# Shaping a minibinder against a Mycobacteriales hydrolase

Our target was an alpha/beta hydrolase family protein from Mycobacteriales, or possibly one domain of it: MAGLATAPGAPAAATPSSPDGSRVVDSYTDDPQQVTLLVHSASMNRTVPVTVLTPRDRTRPAPTLYLLNGAGGGEDSATWDARTTYKRYFADRHAYVVTPIGGAYSYYTDWQRDDPALGRNKWQTFLTKELPPLIDDEFDTTGVNAIAGISMAGTSVLNLAIAAPGLYRSVAAFSGCARTSDPAGQQYIRLVVEDRGQADMTNMWGPLDGPGWRANDPYLNAAKLRGSKVYMTTGTGAPGVHEQLTDPSIAGDGFTLANQAIVGGGIEVAIDICTRQMVERMRALDVPVQVNFRPTGTHSWGYWQDDLYQTWPRIERDLR

We started from this 64-residue minibinder: LPKGIYFRAVFKGDIAYILFFSMEKYKIALIKYDMKTGEITNLAENDDYKNVDRLEFLRENGII

Co-folded model of the target and the binder:
Amino acid sequence: MAGLATAPGAPAAATPSSPDGSRVVDSYTDDPQQVTLLVHSASMNRTVPVTVLTPRDRTRPAPTLYLLNGAGGGEDSATWDARTTYKRYFADRHAYVVTPIGGAYSYYTDWQRDDPALGRNKWQTFLTKELPPLIDDEFDTTGVNAIAGISMAGTSVLNLAIAAPGLYRSVAAFSGCARTSDPAGQQYIRLVVEDRGQADMTNMWGPLDGPGWRANDPYLNAAKLRGSKVYMTTGTGAPGVHEQLTDPSIAGDGFTLANQAIVGGGIEVAIDICTRQMVERMRALDVPVQVNFRPTGTHSWGYWQDDLYQTWPRIERDLR
Amino acid sequence: LPKGIYFRAVFKGDIAYILFFSMEKYKIALIKYDMKTGEITNLAENDDYKNVDRLEFLRENGII
């Protein structure tokens, strides 16, 4: 750090922290178009690595895409970096692409209680209040933002947009179930938080029949999305172009193919159902939404890569 | 295949043992799916979908 924030009693020389004292504590550049920030989150009292893809031309301001990993939060091998060509895709696109590393199984929300397995999770506070001012200060951004996420994070980005009106001009949910408080939604969240995360989902939003779950249900709160341009995608669960041995995600492994087709297919059937319910509700409420109902496709990274690349031109236009 | 939240599949040869929450029955269900023939056999169900230990359910039914 080039000694900026440490002049006690001096005129204002340091880059300000976010409103609650969160700050960039370090940065690394491994690549001309990639920076990793170490961001101290005051609300979580932890340091969060944040990967930033930078535009090729940094002499003019660029908008920001907050791009969230899935259930593993980027702490595993199932990431945008490992499973897609997104770094190559964005190399010539004029945007900052910001991806926090952390929040595994957290639903990127503010938990009502700390959890013995996951600790203190205030990811809504982080993503809506702590991180955006730090990104805008660190880089020459336009201050205009979009947010996108897959699976767990597809649900999360809808809730984040609801919680922070005006922050995200565009919101893209890829394979995200927008109903969280109904029986199927709660079973899906149990798969993520309890089965995979070894955590207690009542520490997240309280009792299952309580107001915390309803407050974090995008379907019930759909009218609050009216201020954002909303994009949603889903497959039908039927095997599609990525369910073949030659697909890079399969790499010739018949077990991986069977699991993707069966478990990934089954999950995506459920996603298709709740996405259709959400779109129907949004349309009944006159809340604009652009949806891609793919005729095939499973709950897997090949489709999420396709979704991002097919949706980005529309998001880019929104961010101008 | 039945509509539900698919928690996991255990593969043994051409057979997939699939554990899921049935959106039609509102139960935890365990099925045997023959991937060669398409045949589906319902092996077990549990009405207590909110509380059942899903790994233990698989063990009790001899899947793991």
């Amino acid at each position: 750090m080039a000694g900026l924030a440490t002049a006690p009693g001096a005129p204002a020389a340091a880059t300000p922290s976010s409103p609650d004292g969160s700050r960039v504590v370090d940065s690394y550049t491994d690549d001309p178009q990639q920076v990793t920030l170490l961001v101290h989150s005051a609300s979580m009292n932890r340091t969060v690595p944040v990967t930033v893809l930078t535009p090729r031309d940094r002499t003019r301001p660029a908008p920001t895409l907050y791009l969230l990993n899935g259930a593993g939060g980027g702490e595993d091998s199932a990431t945008w970096d490992a499973r897609t060509t997104y770094k190559r895709y964005f190399a010539d696109r004029h945007a900052y692409v910001v991806t926090p590393i952390g929040g595994a199984y957290s639903y990127y929300t503010d938990w009502q209680r700390d959890d013995p397995a996951l600790g203190r999770n205030k990811w809504q506070t982080f993503l809506t209040k702590e991180l955006p001012p730090l990104i805008d200060d660190e880089f020459d951004t336009t201050g205009v933002n979009a947010i996108a996420g897959i699976s767990m994070a597809g649900t999360s980005v809808l809730n984040l947009a609801i919680a922070a009106p005006g922050l995200y001009r565009s919101v893209a949910a890829f394979s995200g179930c927008a109903r969280t408080s109904d029986p199927a939604g709660q079973q899906y969240i149990r798969l993520v938080v309890e089965d995979r995360g070894q955590a207690d989902m009542t520490n997240m939003w309280g009792p299952l029949d309580g107001p915390g779950w309803r407050a974090n249900d995008p379907y019930l709160n759909a009218a609050k999305l009216r201020g954002s341009k909303v994009y949603m995608t889903t497959g039908t669960g039927a095997p599609g172009v990525h369910e073949q041995l030659t697909d890079p995600s399969i790499a010739g492994d018949g077990f991986t193919l069977a699991n993707q087709a069966i478990v990934g297919g089954g999950i995506e059937v459920a996603i298709d159902i709740c996405t259709r319910q959400m779109v129907e509700r949004m349309r009944a409420l006159d809340v604009p939404v652009q949806v891609n109902f793919r005729p095939t496709g499973t709950h897997s990274w090949g489709y999420w890569q396709d979704d991002l690349y097919q949706t980005w031109p529309r998001i880019e236009r929104d961010l101008r | 295949l039945p509509k539900g939240i698919y928690f996991r599949a255990v593969f043994k040869g051409d057979i997939a043992y699939i554990l899921f929450f049935s959106m039609e029955k509102y139960k935890i269900a365990l099925i045997k799916y023959d991937m060669k023939t398409g045949e589906i056999t319902n092996l077990a169900e549990n009405d207590d979908y909110k509380n059942v230990d899903r790994l233990e359910f698989l063990r009790e039914n001899g899947i793991i």

The site was a helical, largely nonpolar surface formed by two stretches of the target, Pro183 to Asp195 and Phe255 to Ile273. The binder's first strand lay against both, while its Arg54 formed salt bridges with the target's Glu194 and Asp195. Throughout, residues numbered up to 64 are the binder's, and higher numbers are the target's. All structures and outcomes here were computed, not measured.

## 1. Positions 5 and 54

The first mutant, with valine in place of Ile5 and glutamine in place of Arg54, ranked far worse than the start. Ile5 had rested against the target's Gln187 and Tyr188. Shortening it may have loosened that fit, and neutral glutamine could not replace Arg54's salt bridges, but no reliable complex emerged to show what happened.

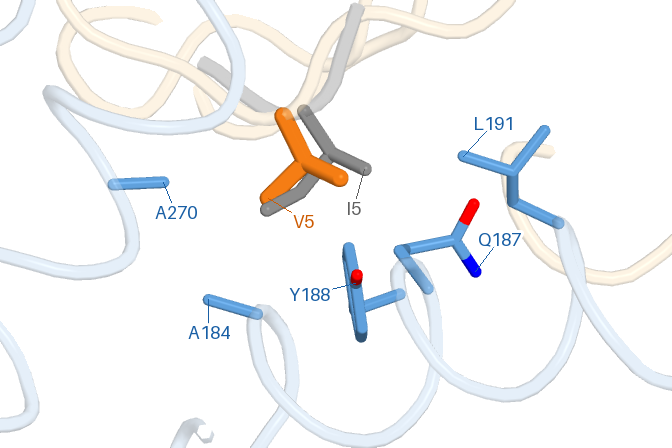
Valine (orange) in place of Ile5 (gray), overlaid on the earlier pose, with target residues including Gln187 and Tyr188 in blue. The close-ups each come from a single predicted structure, whose polar contacts are dashed; the discussion ignores those that don't recur across predictions.

## 2. Positions 9, 11 and 49

Next came glycine in place of Ala9, asparagine in place of Phe11 and leucine in place of Tyr49. Predicted binding was greatly reduced, and the binder's placement became uncertain. Phe11 had covered the target's Phe255, Ala258, Asn259 and Ile262, while Tyr49 had met Gln187. Losing either ring could have hurt, as could a flexible glycine within the first strand.

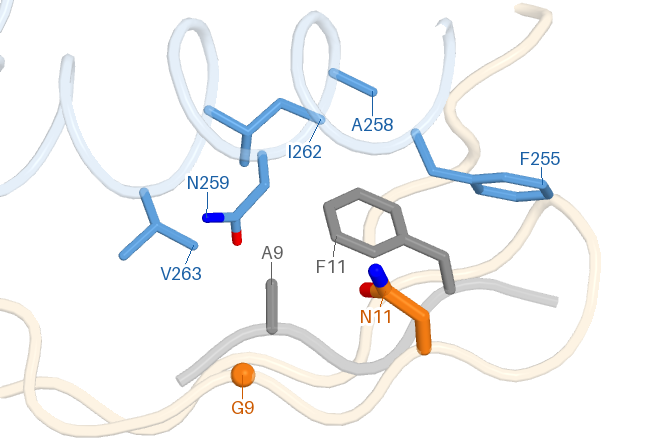
Asparagine in place of Phe11 and glycine in place of Ala9, near target Phe255, Asn259 and Val263.

## 3. Positions 7 and 11

Leucine in place of Phe7 and glutamine in place of Phe11 brought a large predicted loss, with no dependable pose. Phe7 had leaned on the target's Leu191, so this mutant removed an aromatic ring from each half of the site, probably sacrificing nonpolar packing. The start remained the running best.

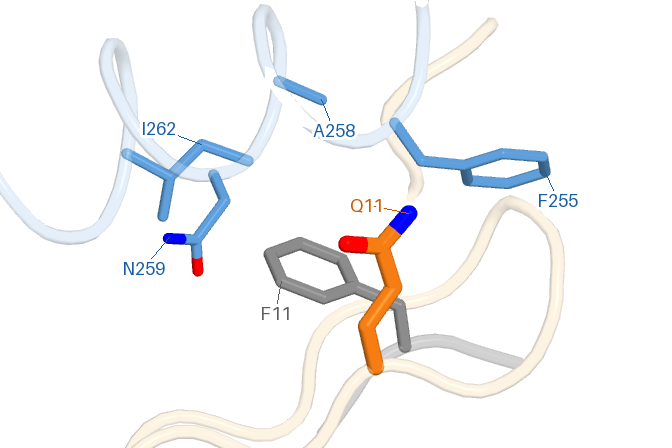
Glutamine in place of Phe11, beside target Phe255, Ala258, Asn259 and Ile262.

## 4. Positions 6 and 26

With phenylalanine in place of Tyr6 and glutamate in place of Tyr26, the design ranked better and became the running best. Without its hydroxyl, the ring at position 6 left the target's Val263 but stayed over Gly266, where the lack of a side chain offered room. Glu26, on the third strand, kept tyrosine's contact with Pro183. Elsewhere, Leu1 reached Gly265 and Phe7 reached Gln187. This comparison alone could not divide the credit.

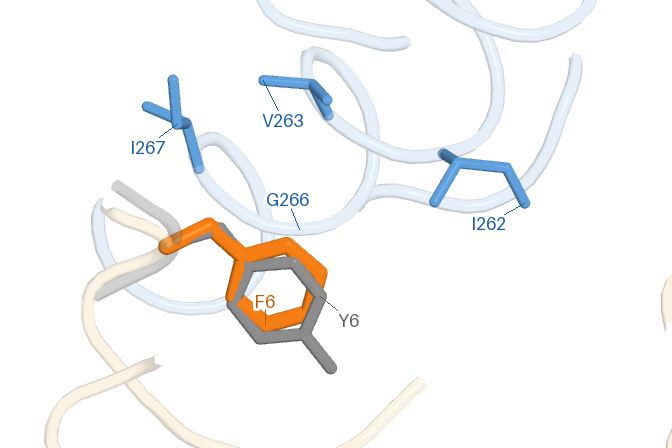
Phenylalanine in place of Tyr6, near target Val263 and Gly266.

## 5. Position 9

Valine in place of Ala9 was predicted to bind better and was carried forward. Alanine had only grazed the target's Val263, whereas valine, a branched residue well suited to strands, nestled against it. That closer fit apparently outweighed the loss of Ile18's packing against Ile262 and of Lys50's backbone hydrogen bond to Arg190.

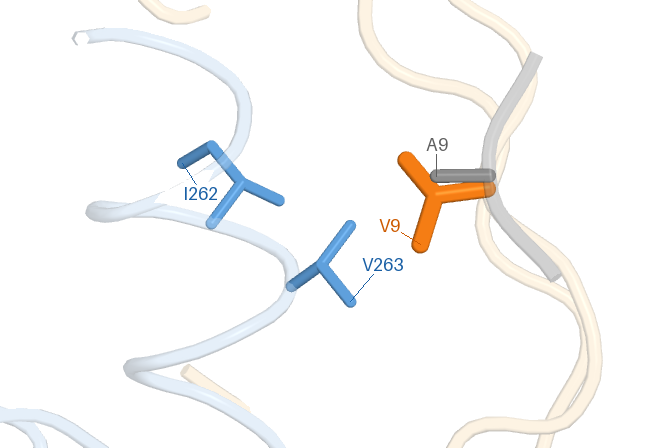
Valine in place of Ala9, facing target Ile262 and Val263.

## 6. Positions 23 and 52

Serine in place of Met23, together with glutamine in place of Val52, ranked far worse than the running best. From its loop, methionine had spanned the target's Ala184, Ala270 and Ile273, while short, polar serine only brushed Ala184. Position 52 skimmed Arg190 either way, so the lost methionine was the likelier cause, though it was not tested alone.

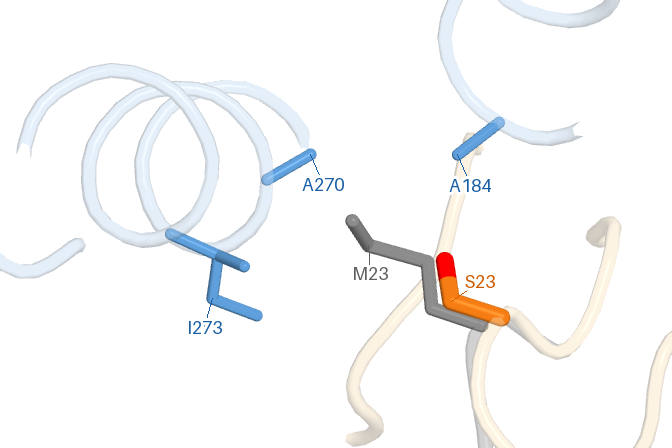
Serine in place of Met23, near target Ala184, Ala270 and Ile273.

## 7. Positions 52 and 54

Isoleucine in place of Val52 and leucine in place of Arg54 were expected to reduce affinity sharply. No convincing complex was modelled. Leucine removed a positive charge from beside the target's Arg190, which might sound helpful, but it also gave up the salt bridge to Asp195, perhaps the more important interaction.

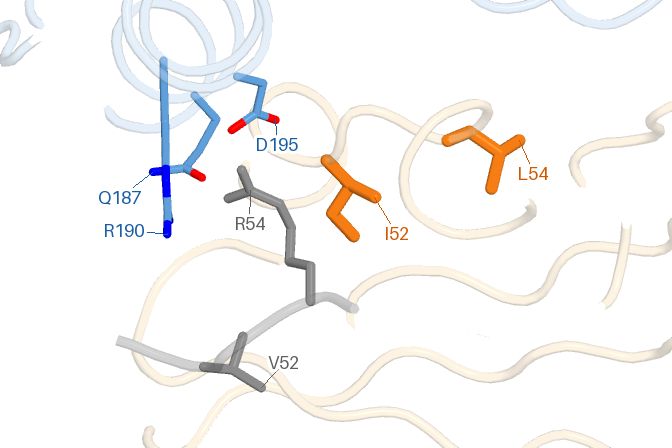
Leucine in place of Arg54 and isoleucine in place of Val52, overlaid on the earlier pose near target Arg190 and Asp195.

## 8. Positions 4, 9 and 18

This mutant carried proline in place of Gly4, phenylalanine in place of Val9 and leucine in place of Ile18. It ranked far worse and could not be placed reliably. Gly4 and Ile18 had made only glancing contacts. Proline may have distorted the first strand, or phenylalanine may have overfilled the space by the target's Val263.

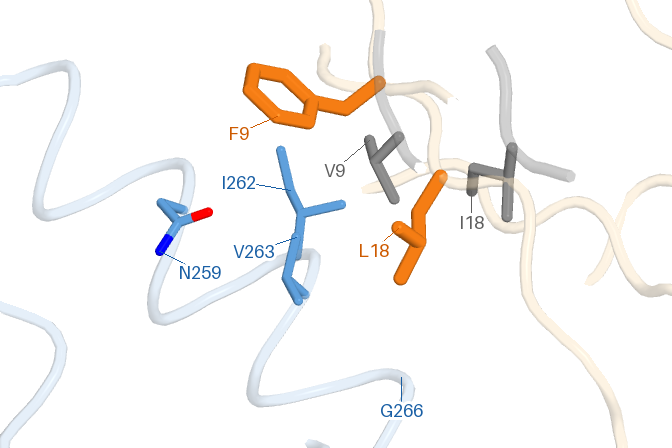
Phenylalanine in place of Val9 and leucine in place of Ile18, near target Ile262 and Val263.

## 9. Positions 1 and 54

Predicted binding was reduced with isoleucine in place of Leu1 and lysine in place of Arg54. The first residue shifted from the target's Ile262 and Gly265 to Val269. Lysine stayed near the like-charged Arg190 but lost the bridge to Asp195, suggesting that charge alone was not enough. New contacts from Ile5 to Leu191 and Phe7 to Asp195 did not compensate.

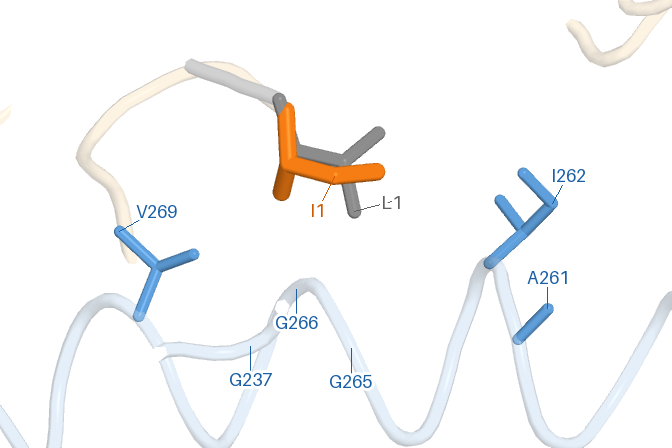
Isoleucine in place of Leu1, near target Ile262, Gly265 and Val269.

## 10. Positions 6, 21 and 33

Histidine in place of Phe6, tyrosine in place of Phe21 and arginine in place of Tyr33 gave a large predicted loss and left the pose unresolved. Phe6 had covered the target's Gly266, Phe21 had met Pro183, Ala184 and Gln187, and Tyr33 had touched Ile262. All three mutations added polarity, plausibly a poor match for these mostly nonpolar partners.

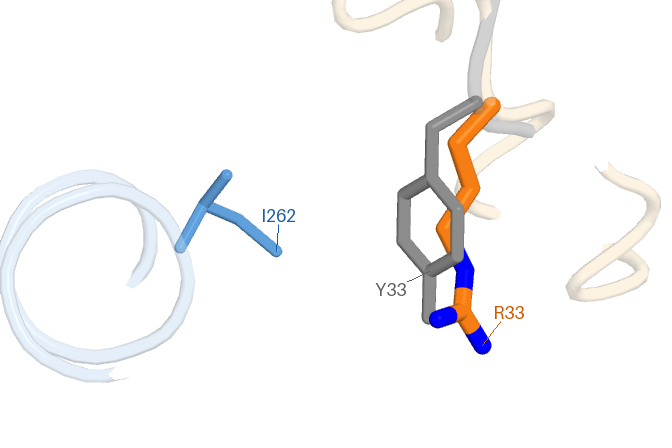
Arginine in place of Tyr33, overlaid on the earlier pose beside target Ile262.

## 11. Positions 5 and 6

With valine in place of Ile5 and leucine in place of Phe6, the mutant was predicted to bind worse. Valine kept the target's Tyr188 but traded Gln187 for Ala184, and leucine touched Val263 as well as Gly266. Meanwhile Leu1 lost Gly265 and Met23 lost Ala270, hinting that the smaller side chains changed how the binder sat.

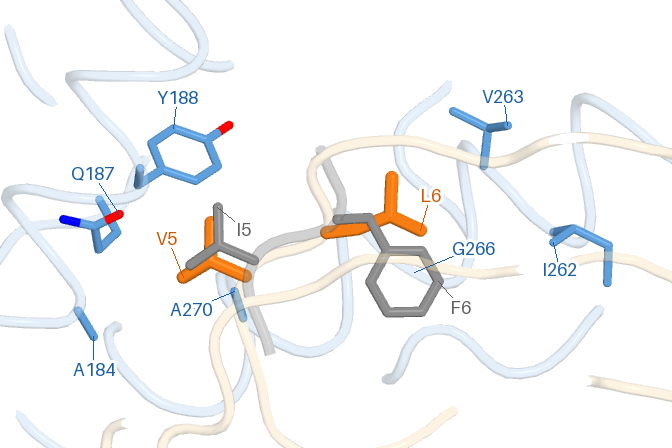
Valine in place of Ile5 and leucine in place of Phe6, near target Tyr188, Val263 and Gly266.

## 12. Positions 6, 23 and 35

Serine in place of Phe6, arginine in place of Met23 and phenylalanine in place of Met35 ranked far worse, yielding no trustworthy complex. Any of them could have been responsible: serine removed the ring over the target's Gly266, arginine brought charge to a nonpolar patch, and phenylalanine added rigid bulk beside Ile262.

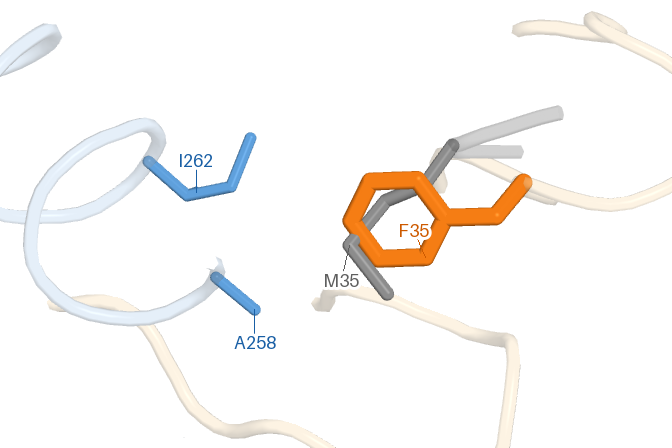
Phenylalanine in place of Met35, overlaid on the earlier pose near target Ala258 and Ile262.

## 13. Positions 11, 32 and 55

Then came tyrosine in place of Phe11, glutamate in place of Lys32 and glutamate in place of Leu55. Predicted binding was improved, and all three joined the running best. Tyrosine gave up the target's Ala258 and Ile262 but stayed against Phe255 and Asn259, adding a hydrogen bond to the latter. Neither glutamate made a lasting target contact. The new bond was a tempting explanation, although the added negative charge may have contributed.

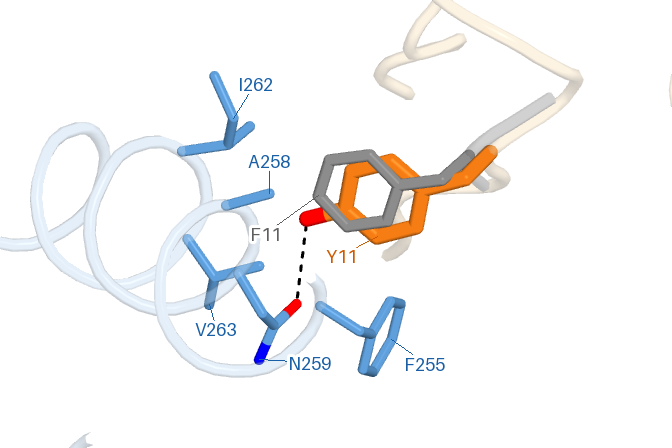
Tyrosine in place of Phe11, beside target Phe255 and Asn259.

## 14. Position 26

Tyrosine in place of Glu26, a return to the starting residue, ranked far worse. Both side chains lay against the target's Pro183, so the contacts did not explain the difference. Still, this single mutation showed that glutamate was strongly preferred in this background.

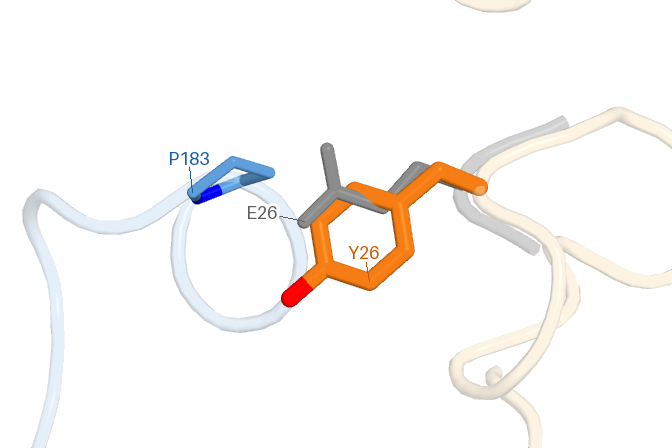
Tyrosine in place of Glu26, beside target Pro183.

## 15. Position 1

Serine in place of Leu1 was expected to reduce affinity greatly. Leucine had sat against the target's Ile262 and Gly265, whereas serine scarcely reached Val269. Even at the tip of the chain, nonpolar packing seemed to matter.

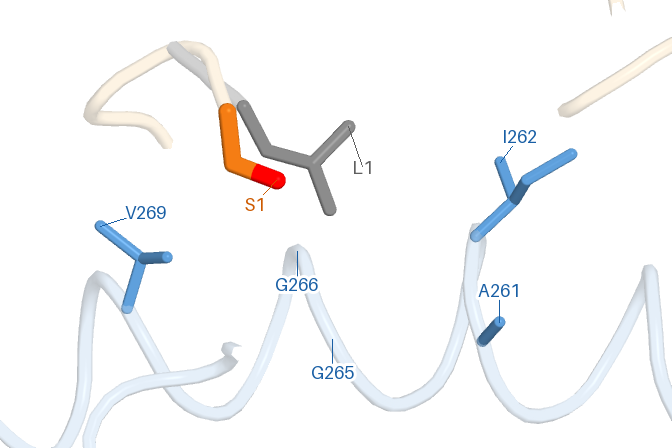
Serine in place of Leu1, near target Ile262, Gly265 and Val269.

## 16. Position 7

Histidine in place of Phe7 was predicted to bind far worse. It stayed against the target's Gln187 and even formed a hydrogen bond with it, while Arg54 gained packing against Arg190. But the contact with Leu191 disappeared, suggesting that covering this leucine was worth more than a new polar bond.

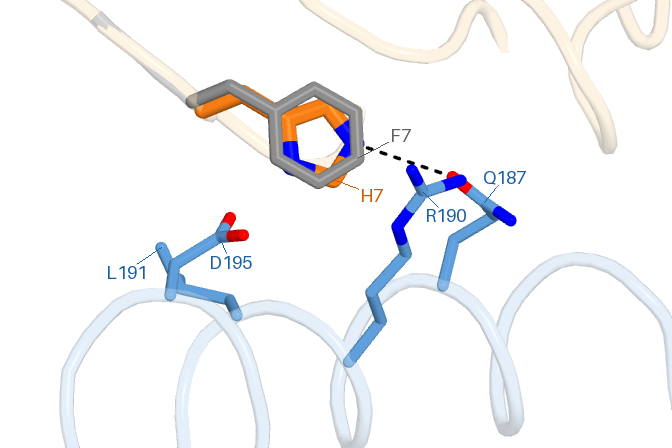
Histidine in place of Phe7, near target Gln187 and Leu191.

## What the predictions favored

The overall best was mutant 13, which ranked far better than the start and had a confidently predicted interface. It carried six new residues, Phe6, Val9, Tyr11, Glu26, Glu32 and Glu55: LPKGIFFRVVYKGDIAYILFFSMEKEKIALIEYDMKTGEITNLAENDDYKNVDREEFLRENGII

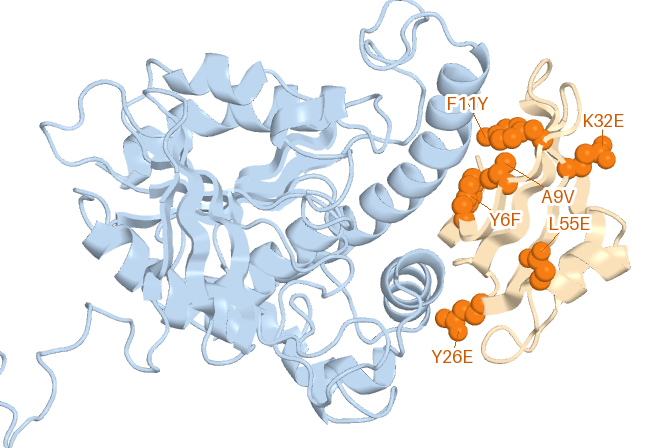
The final complex, with the target pale blue, the binder pale orange and side chains that differ from the start as orange spheres.

So what did this target want? The predictions favored a largely nonpolar first strand: Ile5 against Tyr188, phenylalanines at 6 and 7 over Gly266 and Leu191, a compact valine at 9 against Val263, and an aromatic ring at 11 by Phe255 and Asn259. Around it, they favored leucine at 1 and glutamate at 26, each tested alone. Evidence from combined mutations also supported keeping Phe21, Met23, Tyr33 and Met35 for packing, and Arg54 for its reach to Asp195.

The predictions argued against small or polar replacements at the nonpolar contacts and, less directly, against adding glycine or proline to the first strand. A new hydrogen bond accompanied a predicted gain when the ring kept its hold on Phe255, and a predicted loss when it let go of Leu191.